The binder covers a mixed surface on a macro domain-containing protein from Clostridium: a helix bearing hydrophobic side chains and glutamates, neighbouring loops with lysines and exposed backbone, and an arginine on another helix.

Target sequence: MELIEKKMNLFEVDDKYYLAHCISADCTTDSRSMGRGIVVEFNKRFDMKNKIREFYGKTTVKIGDVALIGRVFNLITKGKYYGKPTYLSFSIMLEELKSQVVENNIKYLAIPKIGCGLDRLSWGRVREMIKETFQDVDIKILVCSL

Starting minibinder, 86 residues: NRIVREAMDEVRDIHANFGEYSDKSLIKMHQKIIKILKDPKVVKHFTRDEIKEIHSKTKELIKMVKHPEVKALAIEFKDVALEKIN

Predicted structure:
């Protein structure tokens, strides 16, 4: 695997890149969920909140799940929109993401600094977790920040 | 110690929020925290009180968990914590 960090707009990457963002398990049940941060842009551009509801239907959303919709990975890292992940819950999500990346033969993934900002995890730690999780995967991971 | 703080937060999160995790996730989470507590390089940084908290909270969790594999792993984690107290 290769991980490259660049100052650029995530939504301006080449269409070959799959995208990812972190959301809460209450995304299908609480109208206030997905109301702050980069998830707002994902919803604006992809109608993502509606698409997630359709994807799950009546299935309960659980922490650690990953929902691939179109080219967007929706990463379930916490229970409530106002909560925050632990490093353990984040690592469980990363293993599920890896499993789906391998299953779908994905070679290009563009992400923000997931788990950071509103979720308050350290980027240095999250970056090392990503490198460890994906070390045996043939993938290019582009980390976009402004 | 940052490693200890993060591990204690994880144990407390599982204890408080286990119903928000799938059984598959709880299995993997327990496998990871068992490995952490078994690592002598890491466990030496925990206080006795912190290990006692791990034991106590995991003992409570065992009473609430229904899935047999999650329960078995929680029992293993409880026993590892008990060994470190002694």
């Amino acid at each position: 695997m290769e991980l490259i960090e660049k100052k650029m707009n995530l939504f301006e990457v080449d269409d070959k890149y799959y995208l990812a963002h972190c959301i809460s398990a209450d995304c299908t049940t609480d109208s206030r969920s997905m109301g702050r941060g980069i998830v707002v842009e994902f919803n604006k551009r992809f109608d993502m909140k509606n698409k997630i509801r359709e994807f799950y239907g009546k299935t309960t959303v659980k922490i650690g799940d990953v929902a691939l919709i179109g080219r967007v990975f929706n990463l379930i890292t916490k229970g409530k929109y106002y909560g925050k992940p632990t490093y353990l819950s984040f690592s469980i999500m990363l293993e599920e993401l890896k499993s789906q990346v391998v299953e779908n033969n994905i070679k290009y993934l563009a992400i923000p600094k997931i788990g950071c900002g509103l979720d308050r995890l350290s980027w240095g730690r999250v970056r090392e977790m990503i490198k460890e999780t994906f070390q045996d995967v043939d993938i290019k991971i582009l980390v976009c920040s402004l | 110690n940052r490693i200890v703080r993060e591990a204690m937060d994880e144990v407390r999160d599982i204890h408080a929020n286990f119903g928000e995790y799938s059984d598959k996730s709880l299995i993997k989470m327990h496998q990871k925290i068992i490995k952490i507590l078994k690592d002598p390089k890491v466990v030496k940084h925990f206080t006795r009180d912190e290990i006692k908290e791990i034991h106590s909270k995991t003992k409570e969790l065992i009473k609430m968990v229904k899935h047999p594999e999650v329960k078995a792993l929680a029992i293993e984690f409880k026993d590892v914590a008990l060994e470190k107290i002694n």

The binder's first helix runs past target Arg125, Tyr87, Leu88 and Thr86. Its end and the following loop meet target Lys62 and Ile63, and the second helix returns across target Leu88, Ile92, Glu95 and Glu96. Every structure here is predicted, and every binding outcome is computed from those structures rather than measured.

## Trial 1: p.Glu6Asp

Is predicted binding impaired by p.Glu6Asp? Not at all; it's enhanced, and the mutation is kept. In the binder's first helix, Glu6 rests against target Tyr87 and forms a salt bridge with target Arg125. Aspartate, one carbon shorter, keeps the bridge but loses the tyrosine contact in this model. It may hold the charge with less flexibility, though the contacts alone don't explain the gain.

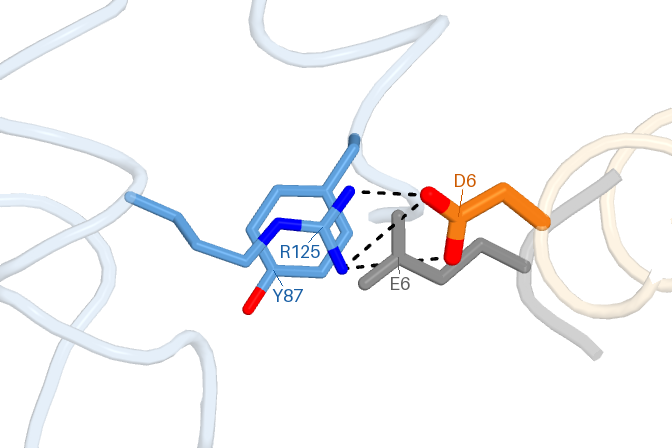
The p.Glu6Asp site, with the old side chain gray, the new one orange, and target Tyr87 and Arg125 blue. Dashes in these pictures mark polar contacts in a single prediction; some don't hold up in repeat predictions, and the text doesn't count them.

## Trial 2: p.Gly19Ala

Would you agree that p.Gly19Ala gives a better predicted binder than the running best? You should, and it carries forward. Both residues make a backbone hydrogen bond to target Lys62. Elsewhere, binder Glu10 gains a hydrogen bond to target Thr86, Glu20 a salt bridge to target Lys80, and Ser22 a backbone pairing with target Ile63, while binder Tyr21 and Lys32 lose some packing. Alanine favors a helix more than glycine does, so it may steady the end of the first helix.

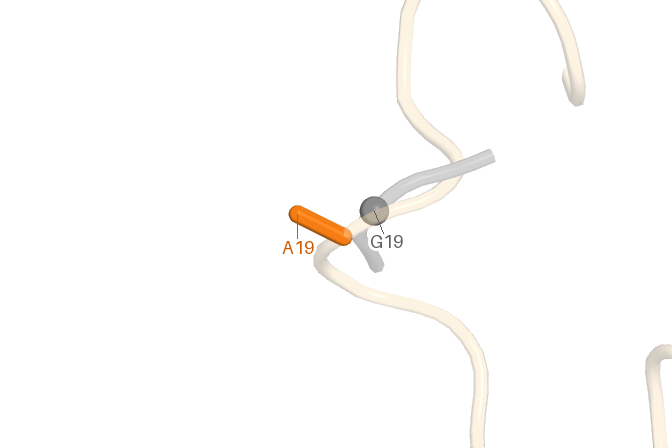
A close-up of p.Gly19Ala, with no target residue near enough to be drawn.

## Trial 3: p.Glu10Ala/p.Ile33Leu

Is p.Glu10Ala/p.Ile33Leu predicted to be a better, worse or equivalent binder? Better, and both mutations join the running best. Binder position 10 gives up its hydrogen bond to target Thr86 but stays against target Leu88. From the second helix, Leu33 now nestles against that same leucine, which isoleucine only grazed, and binder Tyr21 and Lys32 recover their packing. A snugger hydrophobic fit is plausible, but neither mutation can be credited alone.

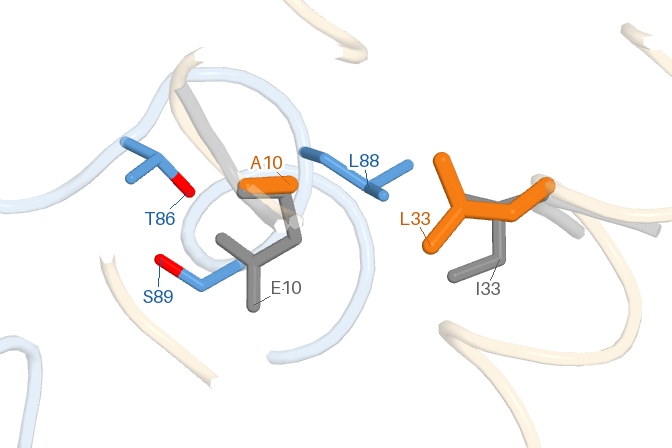
The p.Glu10Ala/p.Ile33Leu sites with target Thr86, Leu88 and Ser89.

## Trial 4: p.Asp13Glu/p.Leu33Phe

Can p.Asp13Glu/p.Leu33Phe out-bind the running best in the predictions? No, it falls short and is dropped. The larger side chains still meet target Thr86 and Leu88, respectively. However, binder Asp9 and Tyr21 lose touch with target Thr86 and Ser89, and the salt bridge to target Lys80 disappears. Extra bulk at either site may nudge the binder out of position.

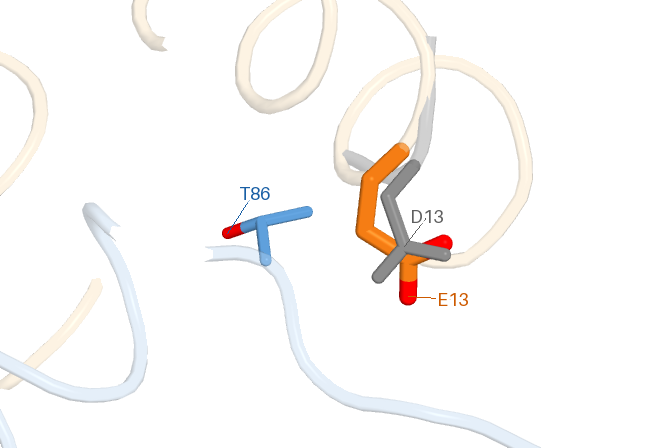
The p.Asp13Glu site beside target Thr86.

## Trial 5: p.Asp6Pro/p.Glu20Asp

Should you expect p.Asp6Pro/p.Glu20Asp to boost binding? No, expect a decline, so the running best stands. Binder Asp6, which by now also touches target Tyr87, becomes a proline that keeps this contact but cannot bridge to target Arg125. Binder Asp20 retains the glutamate's contacts and adds target Gly79. The lost charge pair and proline's tendency to disturb helices are reasonable suspects, although this trial cannot separate the mutations.

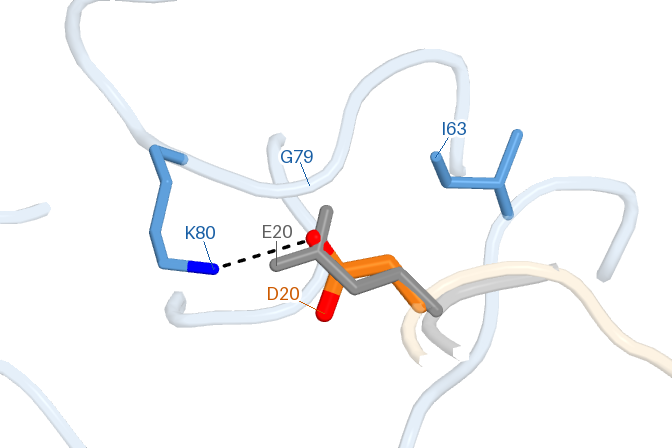
The p.Glu20Asp site with target Ile63, Gly79 and Lys80.

## Trial 6: p.Ser22Ala/p.Lys28Ile

Is modelled binding impaired by p.Ser22Ala/p.Lys28Ile? Yes, and neither mutation is kept. In the binder's loop, Ser22 leans on target Lys62 and hydrogen-bonds to the backbone of target Ile63 through both backbone and hydroxyl. Alanine keeps only the backbone pairing. Binder position 28 touches target Ile92 as either residue, so the missing hydroxyl is the more visible explanation, though an unproven one.

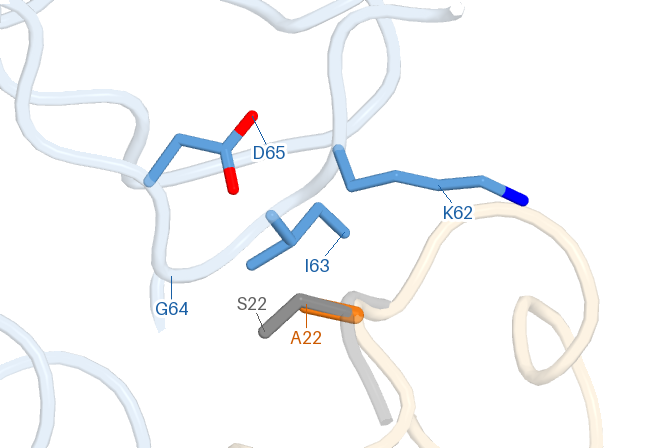
The p.Ser22Ala site with target Lys62, Ile63, Gly64 and Asp65.

## Trial 7: p.Asp6Glu/p.Glu20Arg

Would you agree that p.Asp6Glu/p.Glu20Arg improves predicted binding? You shouldn't; it fares worse and is set aside. Binder Glu6 keeps the contacts with target Tyr87 and Arg125, but undoes an earlier gain. Binder Arg20 puts a positive charge beside target Lys80 in place of a salt bridge, while binder Asp9 loses its packing and Ser22 its hydroxyl bond. Both the reversion and charge repulsion may contribute.

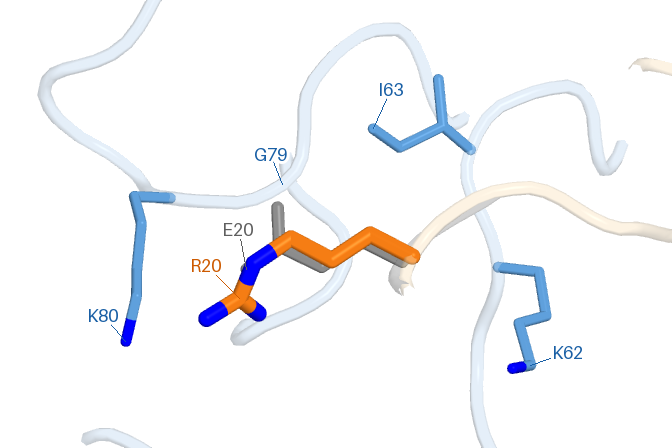
The p.Glu20Arg site with target Lys62, Ile63, Gly79 and Lys80.

## Trial 8: p.Lys32Met/p.Leu33Ser

How would you rate p.Lys32Met/p.Leu33Ser: better, worse or equivalent? It is a worse predicted binder and is left behind. Binder Met32 still touches target Leu88 but loses the lysine's packing with target Ile92 and its salt bridge to Glu95. Small, polar Ser33 scarcely reaches target Leu88. Either change could loosen the second helix's hold on this hydrophobic patch.

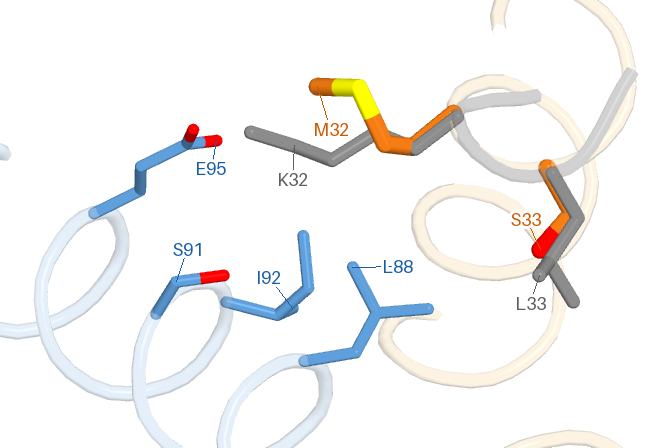
The p.Lys32Met/p.Leu33Ser sites with target Leu88, Ser91, Ile92 and Glu95.

## Trial 9: p.Asp13Leu/p.Tyr21Glu

Can p.Asp13Leu/p.Tyr21Glu beat the running best in computed binding? No, it falls far short and is discarded. Binder Leu13 still meets target Thr86, now with a nonpolar side chain. In the loop, Tyr21 spans target Ile63 and Ser89, whereas glutamate reaches only Ile63, and binder Ser25 loses its hydrogen bond to that residue's backbone. A charge probably suits this spot less than a ring does, but either mutation could be costly.

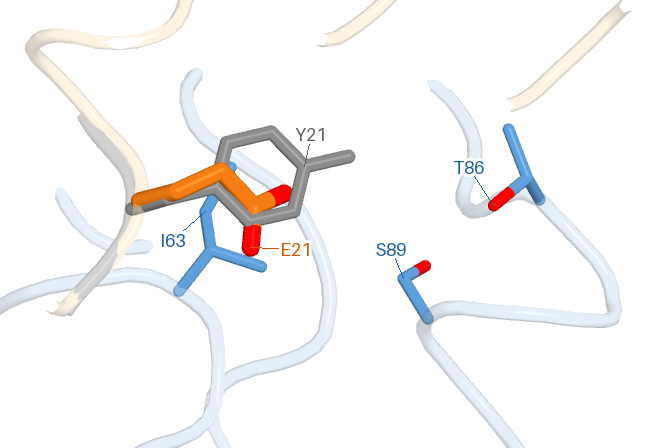
The p.Tyr21Glu site with target Ile63, Thr86 and Ser89.

## Trial 10: p.Asp9Pro/p.Lys28Arg

Should you expect a boost from p.Asp9Pro/p.Lys28Arg? No, predicted binding declines, and the running best stays. Binder Arg28 keeps the contact with target Ile92 and adds a salt bridge to Glu96. Binder Pro9, however, only brushes target Thr86, where aspartate sat against it. Proline lacks the backbone hydrogen that a helix relies on, and that cost may outweigh the new bridge.

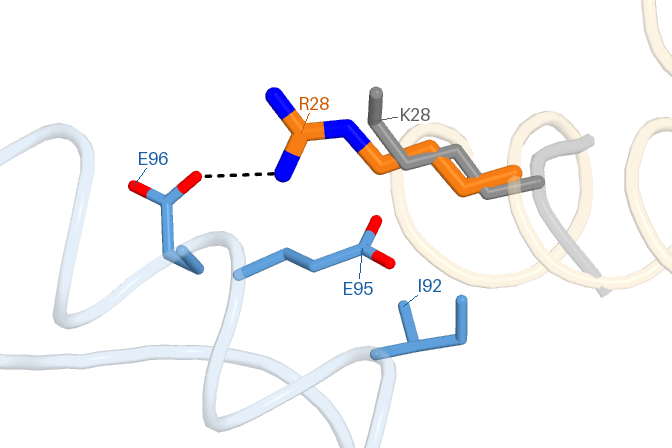
The p.Lys28Arg site with target Ile92, Glu95 and Glu96.

## Trial 11: p.Glu20Ala/p.Lys32His

Is predicted binding impaired by p.Glu20Ala/p.Lys32His? No, it's roughly preserved, though a tie doesn't replace the running best. Binder Ala20 keeps its backbone bond and packing with target Ile63 but loses the bridge to Lys80. Binder His32 holds on to target Leu88 while losing Ile92 and Glu95. Both salt bridges appear dispensable, perhaps because water competes well for surface charges.

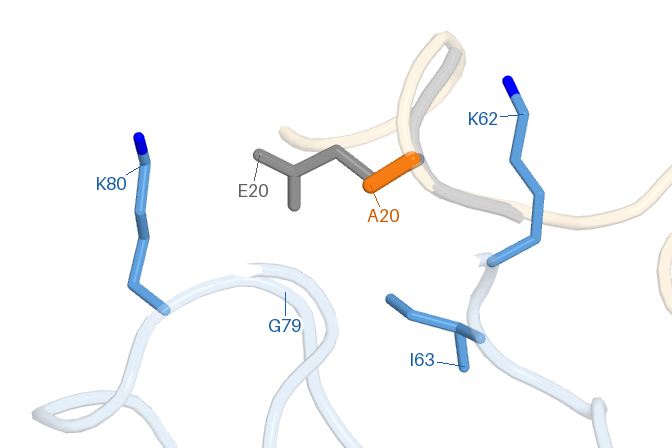
The p.Glu20Ala site with target Lys62, Ile63, Gly79 and Lys80.

## Trial 12: p.Asp13Leu

Would you agree that p.Asp13Leu alone makes a better predicted binder? You shouldn't; it is far worse and is not kept. Leucine touches target Thr86 as aspartate did, and binder Tyr21 slips off target Ser89. Those contacts hardly explain so large a drop, but the site seems to prefer a short, polar or acidic residue. This mutation could therefore account for much of the decline in trial 9.

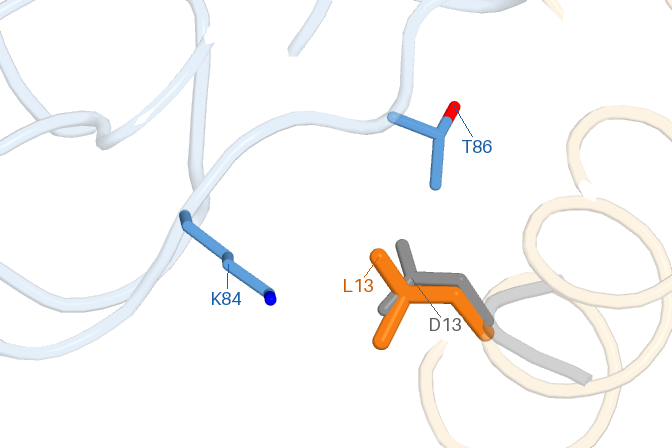
The p.Asp13Leu site with target Lys84 and Thr86.

## Trial 13: p.Glu20Ala

Is p.Glu20Ala by itself better, worse or equivalent? About equivalent in predicted binding, leaving the running best unchanged. The salt bridge to target Lys80 goes, while the backbone bond and packing with target Ile63 remain. This suggests that binder position 20 works mainly through atoms in or near its backbone.

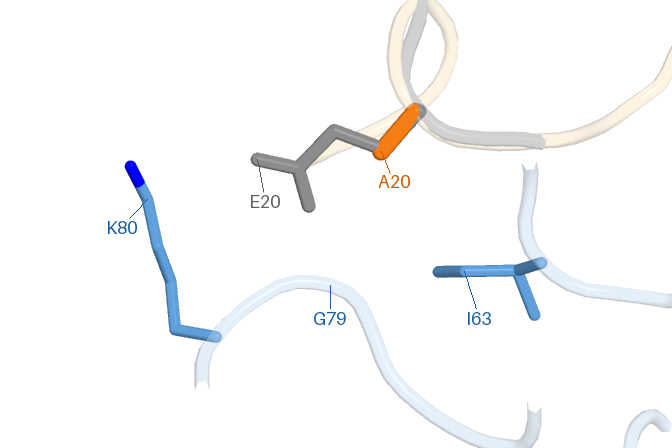
The p.Glu20Ala site with target Ile63, Gly79 and Lys80.

## Trial 14: p.Glu20Ser

Can p.Glu20Ser out-bind the running best in the models? No, it roughly ties, so glutamate stays. Serine also gives up target Lys80 and preserves the backbone bond and packing with target Ile63. A small polar side chain seems as acceptable here as a small nonpolar one.

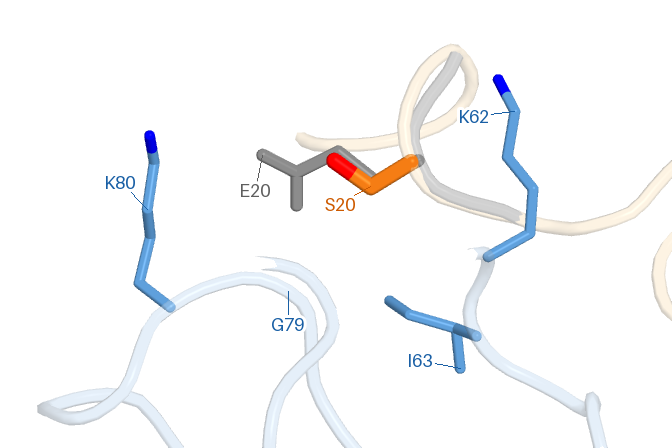
The p.Glu20Ser site with target Lys62, Ile63, Gly79 and Lys80.

## Trial 15: p.Tyr21Asp

Should you expect p.Tyr21Asp to boost binding? No, expect a steep decline; tyrosine stays. Aspartate touches target Ile63 but no longer Ser89. Binder Ser25 also loses its bond to the target backbone, and binder Asp9 leaves target Thr86. The aromatic ring probably fills space and seats the surrounding interface in a way that a short, charged group cannot, which also fits the glutamate in trial 9.

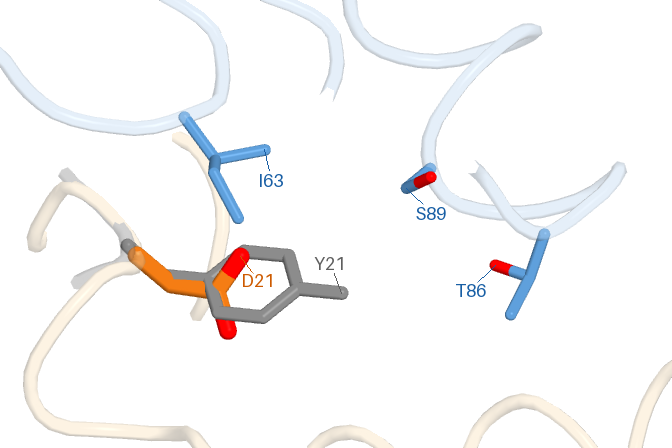
The p.Tyr21Asp site with target Ile63, Thr86 and Ser89.

## Trial 16: p.Glu20Asp

Is computed binding impaired by p.Glu20Asp? No, it's about the same, and the running best is retained. Aspartate keeps the contacts with target Ile63 and Lys80 and adds Gly79, to no clear benefit. Its tolerance here points to p.Asp6Pro as the likely source of the decline in trial 5.

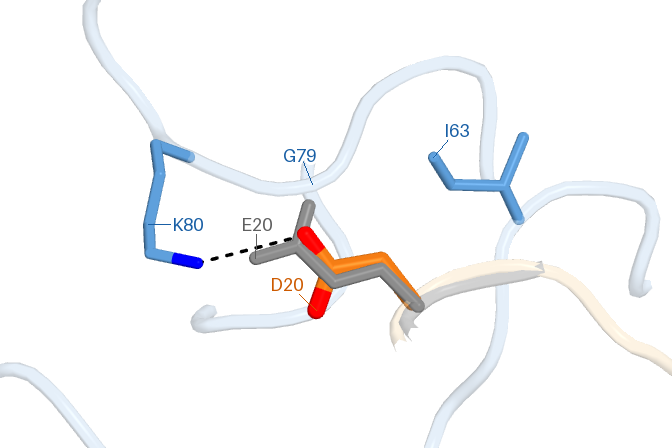
The p.Glu20Asp site beside target Ile63, Gly79 and Lys80.

## What the predictions favor

The overall best is the design from trial 3, p.Glu6Asp/p.Glu10Ala/p.Gly19Ala/p.Ile33Leu. It is predicted to bind far better than the start, with a confidently modelled interface.

Its sequence: NRIVRDAMDAVRDIHANFAEYSDKSLIKMHQKLIKILKDPKVVKHFTRDEIKEIHSKTKELIKMVKHPEVKALAIEFKDVALEKIN

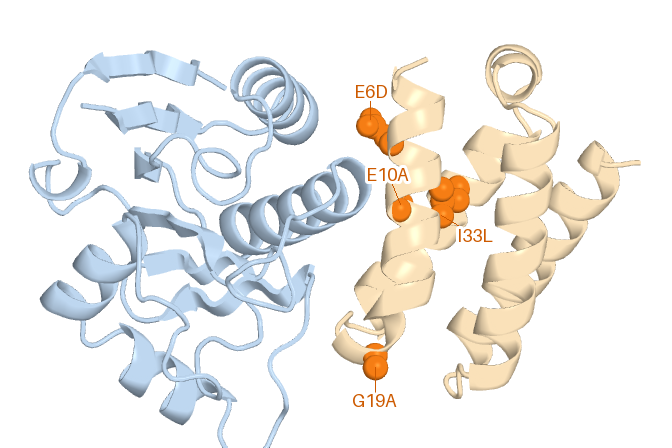
The whole final complex, with the target pale blue, the binder pale orange, and side chains that differ from the start as orange spheres.

The predictions favor a binder that surrounds target Leu88 with modestly sized hydrophobic side chains, here Ala10, Met29 and Leu33, while binder Lys28 and Lys32 lie against target Ile92. The clearest preferences are for binder Asp13, short and acidic beside target Thr86, and Tyr21, whose ring spans target Ile63 and Ser89. Aspartate is favored at binder position 6, facing target Arg125, and alanine at position 19. Along target Lys62 and Ile63, backbone hydrogen bonds appear to carry the contact, probably helped by binder Ser22 and Ser25, while position 20 accepts glutamate, aspartate, alanine or serine.

The predictions argue most strongly against leucine at binder position 13 and an acidic replacement for Tyr21. With less certainty, because the evidence comes from paired mutations, they also discourage proline in the first helix, a positive charge facing target Lys80, removal of the Ser22 hydroxyl, and either a bulky aromatic or a small polar residue at binder position 33.